# Mutating a nanobody against the Act minimal PKS acyl carrier protein

The target was the Act minimal PKS acyl carrier protein from Actinomycetes.

Target sequence: MSSISFDDLKAVIGRCIGEADGQEITEGDLGTSFSDLGYDSLAVLEIASQLQREYGLKIPDEAIESMESPQAVLDYVNTSLAAV

Starting nanobody, numbered sequentially along the chain: EVQLLESGGGEVQPGGSLRLSCAASGFTFGDYAMSWYRQAPGKQREWVSTIYPRGSTNYAESVKGRFTISRDNAKNTLYLQMSSLRAEDTAVYYCAKRGKYSLDGYYYVRGVDYWGQGTLVTVKP

Co-folded model of the target and the binder:
Amino acid sequence: MSSISFDDLKAVIGRCIGEADGQEITEGDLGTSFSDLGYDSLAVLEIASQLQREYGLKIPDEAIESMESPQAVLDYVNTSLAAV
Amino acid sequence: EVQLLESGGGEVQPGGSLRLSCAASGFTFGDYAMSWYRQAPGKQREWVSTIYPRGSTNYAESVKGRFTISRDNAKNTLYLQMSSLRAEDTAVYYCAKRGKYSLDGYYYVRGVDYWGQGTLVTVKP
């Protein structure tokens, strides 16, 4: 079984928007919608694509559409990684 | 120069209320997410609440239902309305400006880039 942490997600987001440091979102932002954090649907799609590449996941389009917040991304990915 | 000046702290009885203010200057206040943090004696600074430029808010679980963050962009002021205060809410409360990253007319909320000096809230036992 495996899982990703909030720090892992921060690193993926940083790679997608062209930054690689830990100055991105904070834990208090996890429940905030991507649109309020400034991320549009294309940015969320890019994050999902990067997660698929890095962790060998398949993320259906309807799952991506339901990823309203960073917490929703973590929940989906970690559920997927726990499934064999 | 960014300046954040908190006020409104003081002593209060359990179950009481206080309203904290943070006067902000040196940046376009309405463009940035703003947060409150607190630090109790002997503990690490902890996140309390955030308000985003579009008006949405988020709260630490320990304060949900009791604290309300708000902002007045015309006055460049951030607020924290605290109610149903408990002894464990005793701390120095810090106003925090969040950074942003701008690209091609888009922006992304970042971590804290400036802190205020803090205002002390004491809830008497």
């Amino acid at each position: 079984m495996s899982s990703i942490s909030f720090d892992d997600l921060k690193a993926v987001i940083g790679r997608c928007i062209g930054e690689a440091d830990g100055q991105e979102i904070t834990e208090g932002d996890l429940g905030t919608s991507f649109s309020d954090l400034g991320y549009d649907s294309l940015a969320v799609l890019e994050i999902a694509s990067q997660l698929q590449r890095e962790y060998g996941l398949k993320i259906p389009d309807e799952a991506i559409e339901s990823m309203e917040s960073p917490q929703a991304v973590l929940d989906y990915v970690n559920t997927s990684l726990a499934a064999v | 120069e960014v300046q954040l000046l908190e006020s409104g702290g003081g002593e209060v009885q359990p179950g009481g209320s206080l309203r904290l203010s943070c006067a902000a200057s040196g940046f376009t206040f309405g463009d940035y997410a703003m947060s409150w943090y607190r630090q109790a004696p002997g503990k690490q600074r902890e996140w309390v609440s955030t308000i985003y430029p579009r008006g949405s808010t988020n709260y630490a679980e320990s304060v949900k239902g009791r604290f309300t963050i708000s902002r007045d962009n015309a006055k460049n002021t951030l607020y924290l309305q605290m109610s149903s205060l408990r002894a464990e809410d005793t701390a120095v409360y810090y106003c925090a400006k969040r950074g942003k990253y701008s690209l091609d007319g888009y922006y992304y909320v970042r971590g804290v880039d400036y802190w205020g000096q803090g205002t002390l809230v004491t809830v008497k036992p």

All structures and changes in binding described here came from computation, not experiment.

## Mutant 1: R54I, Y101Q, G111E

In the starting nanobody, Arg54 of CDR2 hydrogen-bonded to the backbone of target Ser35. In CDR3, Tyr101 lay against target Glu19, and Gly111 made main-chain hydrogen bonds with target Gln23 and Glu24. Predicted binding after these mutations was reduced. No reliable pose emerged, so the loss could not be traced to one position.

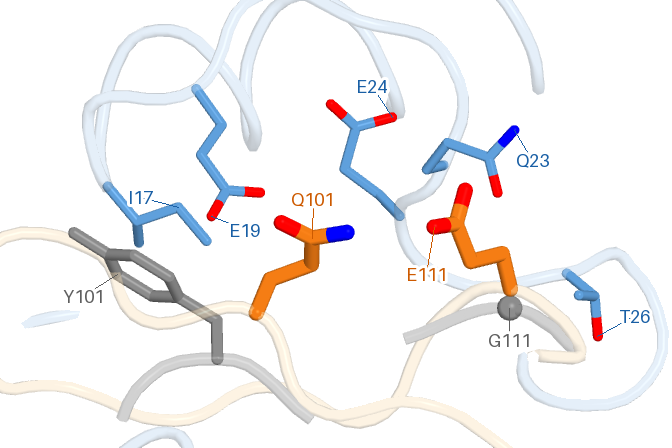
G111E and Y101Q overlaid on the earlier pose near target Glu19, Gln23 and Glu24, with old side chains gray, new ones orange and target residues blue. Only one of the repeated predictions is pictured each time, with dashes for its possible hydrogen bonds; some don't hold up in repeat predictions, and the text doesn't count them.

## Mutant 2: Y52N, R54K, Y108L

Near Arg54, binder Tyr52 hydrogen-bonded to target Asp29 and Thr32 and leaned on Thr32 and Leu37. Tyr108 in CDR3 covered target Ile17, Gly38 and Tyr39. The mutant was predicted to bind less strongly than the running best. Its placement was uncertain, though removing two aromatic rings plausibly cost packing.

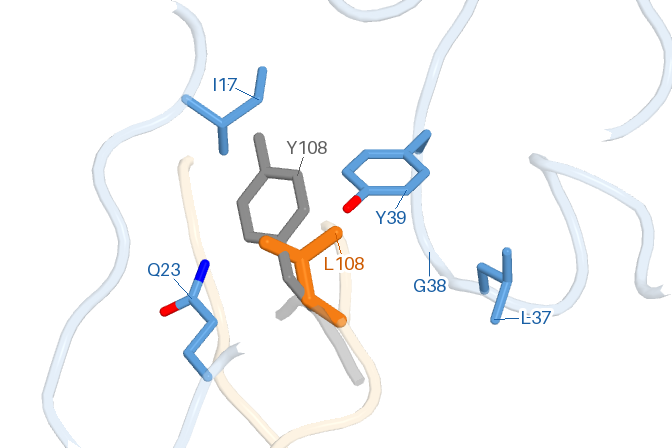
Y108L with target Ile17, Leu37, Gly38 and Tyr39.

## Mutant 3: Y107Q, Y108Q, G111R

These CDR3 mutations replaced Tyr107, which grazed target Leu37 and Gly38, along with the packed Tyr108 and backbone-bonded Gly111. The complex was modelled as less tight than the running best. There was no dependable structure to separate the effect of lost rings from that of added bulk.

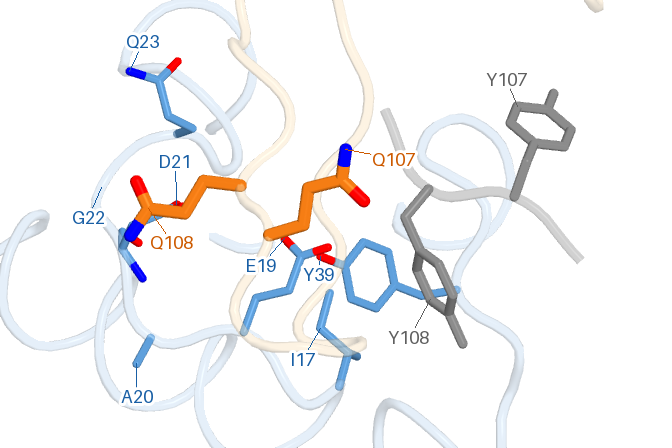
Y108Q and Y107Q overlaid on the earlier pose near target Ile17, Glu19 and Tyr39.

## Mutant 4: Y101G, L103F

Within CDR3, Tyr101 rested on target Glu19, while Leu103 had no lasting contact. With both mutations made, recognition of the target was expected to improve greatly, and this became the running best.

Gly101 made no steady contact, but Phe103 settled against target Ile17, Leu42 and Ala43. Binder Asp104 also reached target Leu42, coming close to the like charge of target Asp40. Covering a hydrophobic patch probably helped, and glycine may have let the loop turn toward it, but neither mutation was tested alone.

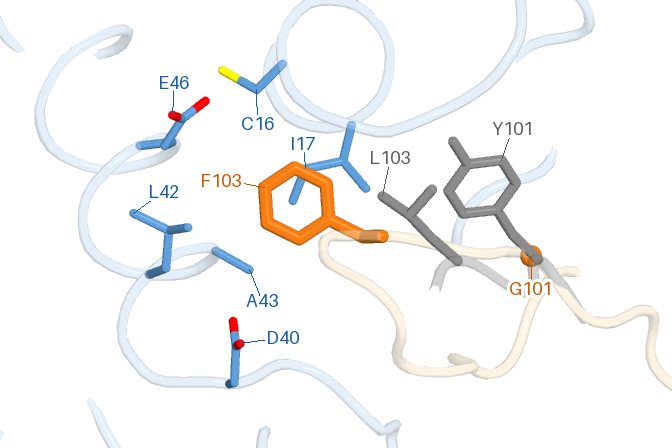
L103F and Y101G, with the old binder overlaid on the new pose, near target Ile17, Leu42 and Ala43.

## Mutant 5: Y52H, R54Y, N58S

In CDR2, Tyr52 engaged target Asp29, Thr32 and Leu37, Arg54 bonded to target Ser35, and Asn58 bonded to target Thr32 and the Gly28 backbone. Computed binding after the three mutations fell sharply. The nanobody could not be placed convincingly, perhaps because so much of one hydrogen-bond network changed together.

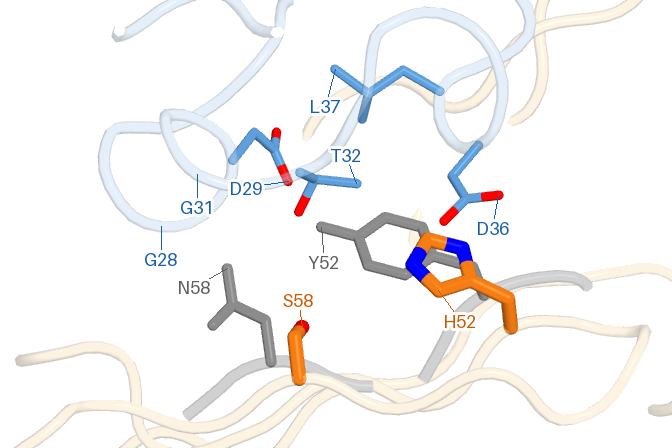
Y52H and N58S with target Gly28, Asp29, Thr32 and Leu37.

## Mutant 6: K100R

Lys100 in CDR3 had no persistent contact with the target. The mutant was predicted to bind more strongly than the running best, and K100R was carried forward. Arg100 kept the positive charge and likewise found no steady partner, so the contacts did not explain the gain.

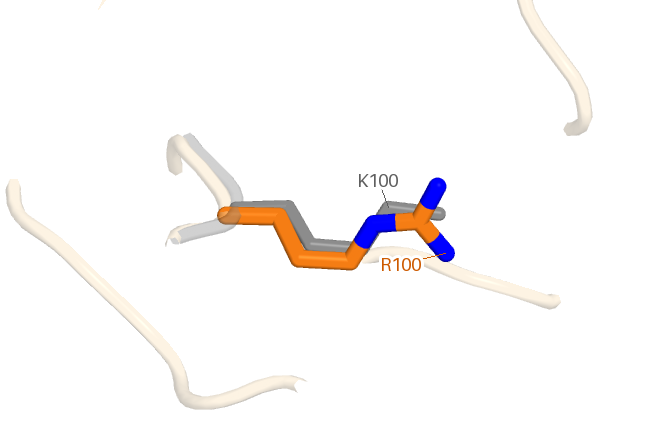
K100R, with no target residue close enough to draw.

## Mutant 7: Y52F, Y107W

Binder Tyr52 hydrogen-bonded to target Asp29 and Thr32, whereas Tyr107 only brushed target Leu37 and Gly38. The modelled complex was far less tight than the running best, with no trustworthy pose. Phenylalanine lacks tyrosine's hydrogen-bonding hydroxyl, an attractive explanation, but the larger tryptophan could also have been responsible.

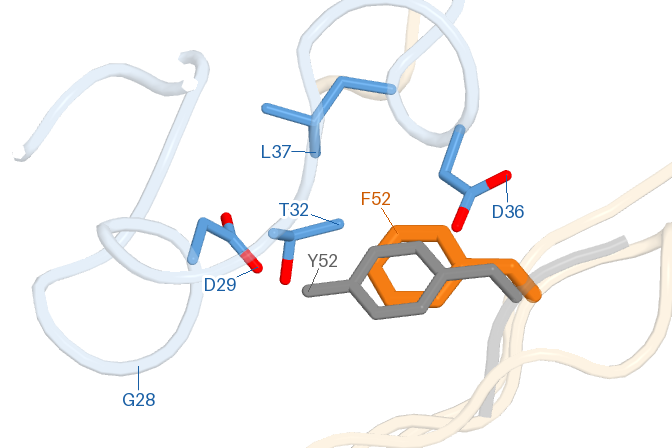
Y52F with target Asp29, Thr32 and Leu37.

## Mutant 8: N58S

Asn58 in CDR2 bridged target Thr32 and the backbone of Gly28. With serine there, recognition was expected to continue about unaltered, and the running best kept Asn58. The shorter side chain retained only the Gly28 bond, suggesting that the Thr32 bond was dispensable and that mutant 5 suffered mainly from its other mutations.

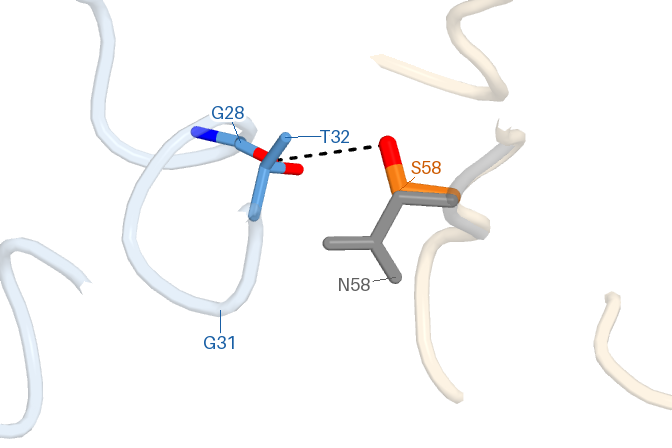
N58S with target Gly28, Gly31 and Thr32.

## Mutant 9: Y106R

Tyr106 in CDR3 lay against target Asp40. Predicted binding after Y106R was greatly reduced. Arg106 still touched Asp40 and hydrogen-bonded to the target Gly38 backbone, but formed no salt bridge. Binder Tyr108 gained contact with target Glu19, while Phe103 and Asp104 left target Leu42, and Asp104 was no longer near Asp40. The loop may have given up packing without a charge pair to compensate.

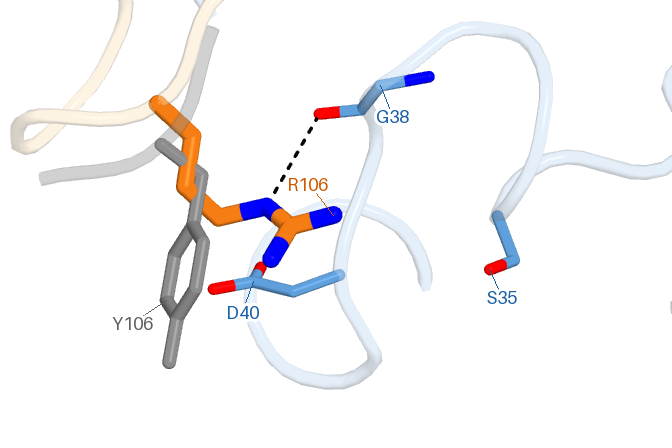
Y106R with target Ser35, Gly38 and Asp40.

## Mutant 10: Y32N

Tyr32 in CDR1 made no sustained contact with the target. The mutant was predicted to bind less strongly than the running best. Asn32 made none either, leaving the loss unexplained by the interface.

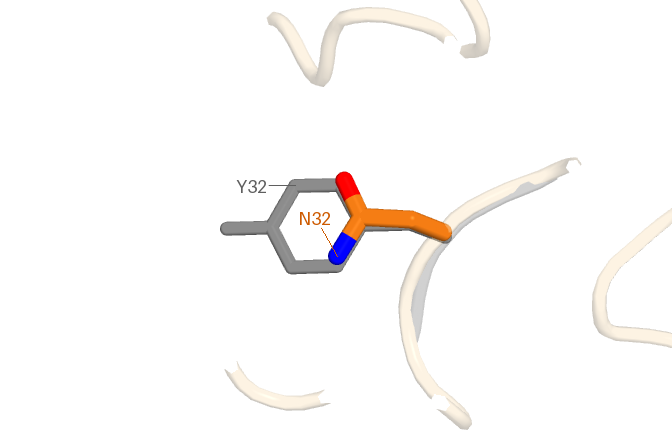
Y32N, with no target residue near enough to show.

## Mutant 11: R98K, G111V

Arg98 in CDR3 formed a salt bridge with target Asp29, and Gly111 paired with the backbone of target Gln23 and Glu24. The complex was computed to be much weaker than the running best, and its geometry was unresolved. Lysine may have lacked arginine's reach, or branched valine may have hindered the backbone pairing.

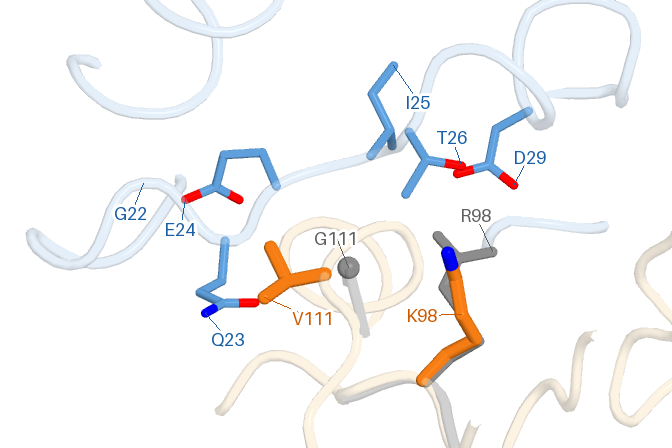
G111V and R98K overlaid on the earlier pose near target Gln23, Glu24 and Asp29.

## Mutant 12: D104G

Asp104 in CDR3 touched target Leu42 and sat near the similarly negative target Asp40. With D104G made, recognition was expected to deteriorate. Gly104 had no steady contact, and binder Arg110 lost its hydrogen bond to the target Gln23 backbone. Lost packing or a looser loop apparently outweighed any relief from repulsion.

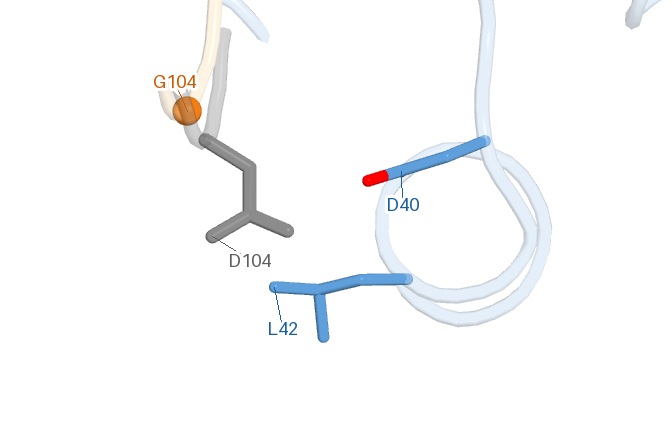
D104G with target Asp40 and Leu42.

## Mutant 13: R110G

Arg110 in CDR3 salt-bridged target Asp21 and Glu24, lay along Glu19 and Gln23, and bonded to the Gln23 backbone. Predicted binding after R110G dropped steeply. Gly110 only skimmed target Gln23 and Glu24, and binder Asp104 lost contact with target Leu42. Most likely, the target's acidic loop needed the long, positive side chain.

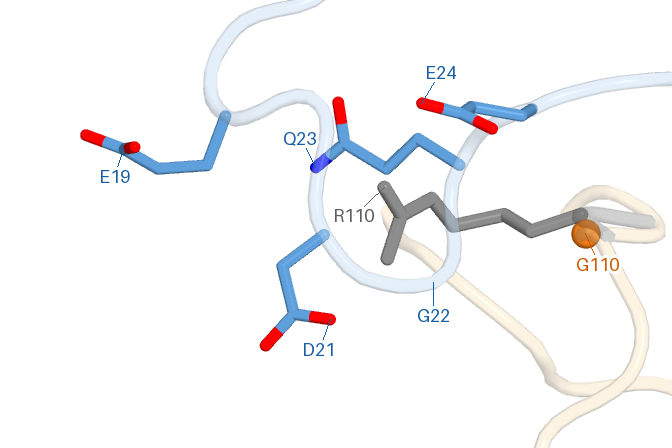
R110G with target Glu19, Asp21, Gln23 and Glu24.

## Mutant 14: Y52R, R98G, R110W

Binder Tyr52 and Arg98 converged on target Asp29, while Arg110 held the target's acidic loop. The mutant was predicted to bind far less strongly than the running best. No credible pose was available, but removing two salt-bridging arginines was a plausible cause, and the new arginine at position 52 evidently offered no rescue.

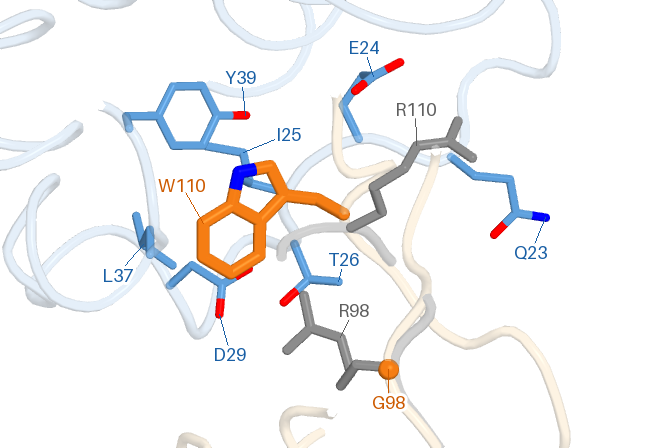
R110W and R98G overlaid on the earlier pose near target Gln23, Glu24 and Asp29.

## Mutant 15: Y32N, Y106R, V112P

Binder Tyr32 had no steady contact, Tyr106 rested on target Asp40, and Val112 in CDR3 just reached target Gln23. The complex was modelled as tighter than the running best, and all three mutations were carried forward.

Asn32 still had no partner, Arg106 now salt-bridged Asp40, and the Pro112 backbone hydrogen-bonded to Gln23. As in mutant 9, binder Phe103 and Asp104 left target Leu42, and Asp104 no longer neighbored Asp40. Since Y32N and Y106R had each been unfavorable alone, proline may have restrained the loop in a shape that suited the arginine, although V112P was never isolated.

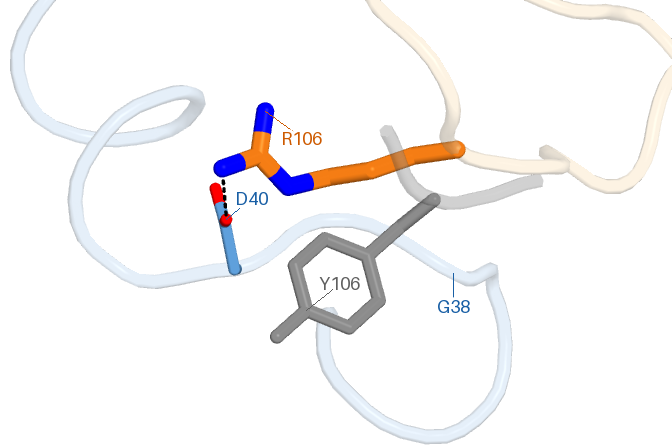
Y106R with target Gly38 and Asp40.

## Mutant 16: Y52T, F103L

Binder Tyr52 still engaged target Asp29, Thr32 and Leu37, and Phe103 sat on target Ile17. With both replaced, recognition was expected to deteriorate severely. The new contacts could not be assigned, but the smaller side chains probably failed to span the surfaces that one or both rings had covered.

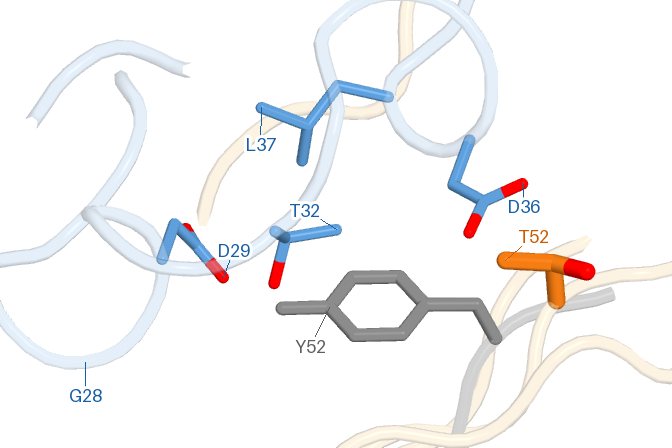
Y52T with target Asp29, Thr32 and Leu37.

## Mutant 17: R54G, R110G

By now, binder Arg54 hydrogen-bonded to target Ser35 and salt-bridged Asp36, while Arg110 paired with target Glu19 and Asp21 and touched Gln23. Computed binding after both mutations was much reduced. Gly54 had no stable contact, and Gly110 merely grazed target Gln23 and Glu24. Binder Gly111 regained its backbone bond to target Glu24, but Pro112 lost its own to Gln23. Given mutant 13, R110G might have accounted for much of the loss.

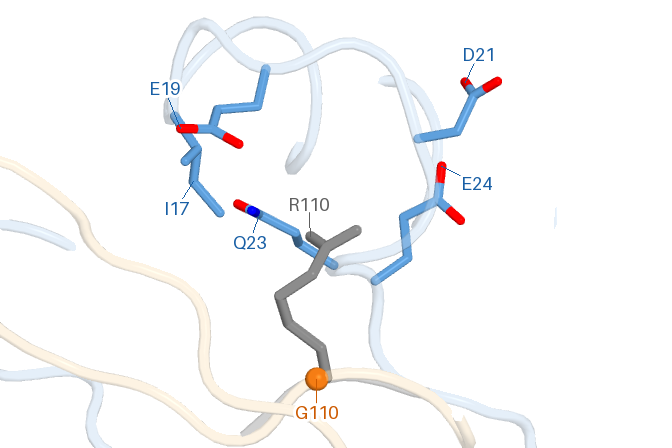
R110G with target Ile17, Glu19, Asp21, Gln23 and Glu24.

## Mutant 18: R54S, R110G

The same binder arginines, paired with target Asp36 and the acidic loop, became serine and glycine. The mutant was predicted to bind much less strongly than the running best. Ser54 hydrogen-bonded to Asp36, but the pose shifted, Gly110 scarcely reached target Gln23 and Glu24, and binder Pro112 lost its Gln23 bond. A neutral hydrogen bond apparently could not make up for the missing charge pairs.

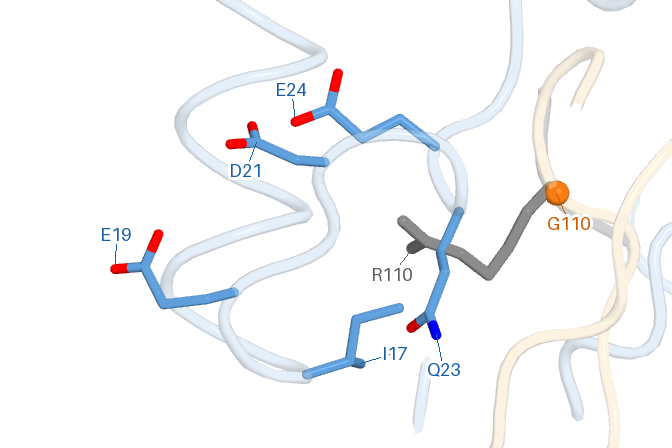
R110G near target Glu19, Asp21, Gln23 and Glu24.

## What the target wants from a binder

The overall best was mutant 15, carrying Y32N, K100R, Y101G, L103F, Y106R and V112P. It was predicted to bind far better than the start, with a confidently modelled interface.

Final sequence: EVQLLESGGGEVQPGGSLRLSCAASGFTFGDNAMSWYRQAPGKQREWVSTIYPRGSTNYAESVKGRFTISRDNAKNTLYLQMSSLRAEDTAVYYCAKRGRGSFDGRYYVRGPDYWGQGTLVTVKP

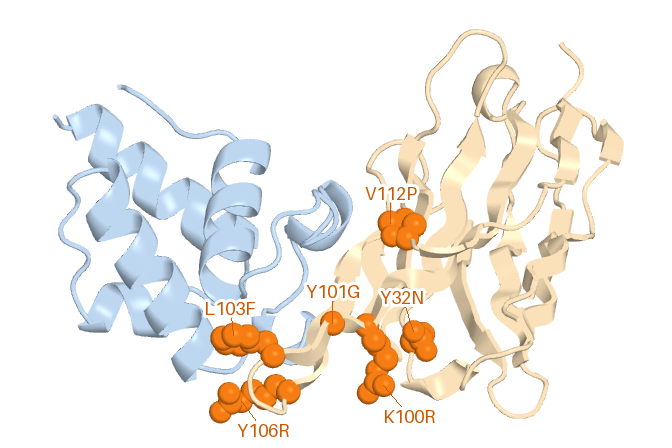
The final complex, with the target pale blue, the binder pale orange and side chains differing from the start as orange spheres.

The predictions favored arginines facing the target's acidic residues: Arg110 at Glu19 and Asp21, Arg98 at Asp29, Arg54 at Asp36 and Arg106 at Asp40. Arg110 had the clearest individual support, whereas Arg106 was favorable only alongside Asn32 and Pro112. Arginine was also preferred at binder position 100, without steady contact.

Around those charges, the models favored aromatic side chains: Tyr52 at target Asp29, Thr32 and Leu37, Phe103 on target Ile17, and Tyr108 on target Gly38 and Tyr39. Binder Val109, Gly111 and Pro112 supplied backbone hydrogen bonds, Ser56 and Asn58 added polar contacts, and framework Trp47 rested on target Gly28. Position 58 tolerated serine.

The predictions argued against stripping the binder's interface arginines or trimming Asp104 to glycine to relieve repulsion. They also disfavored every mutant that replaced Tyr52, Tyr108 or Gly111, although those positions were only ever changed together with others.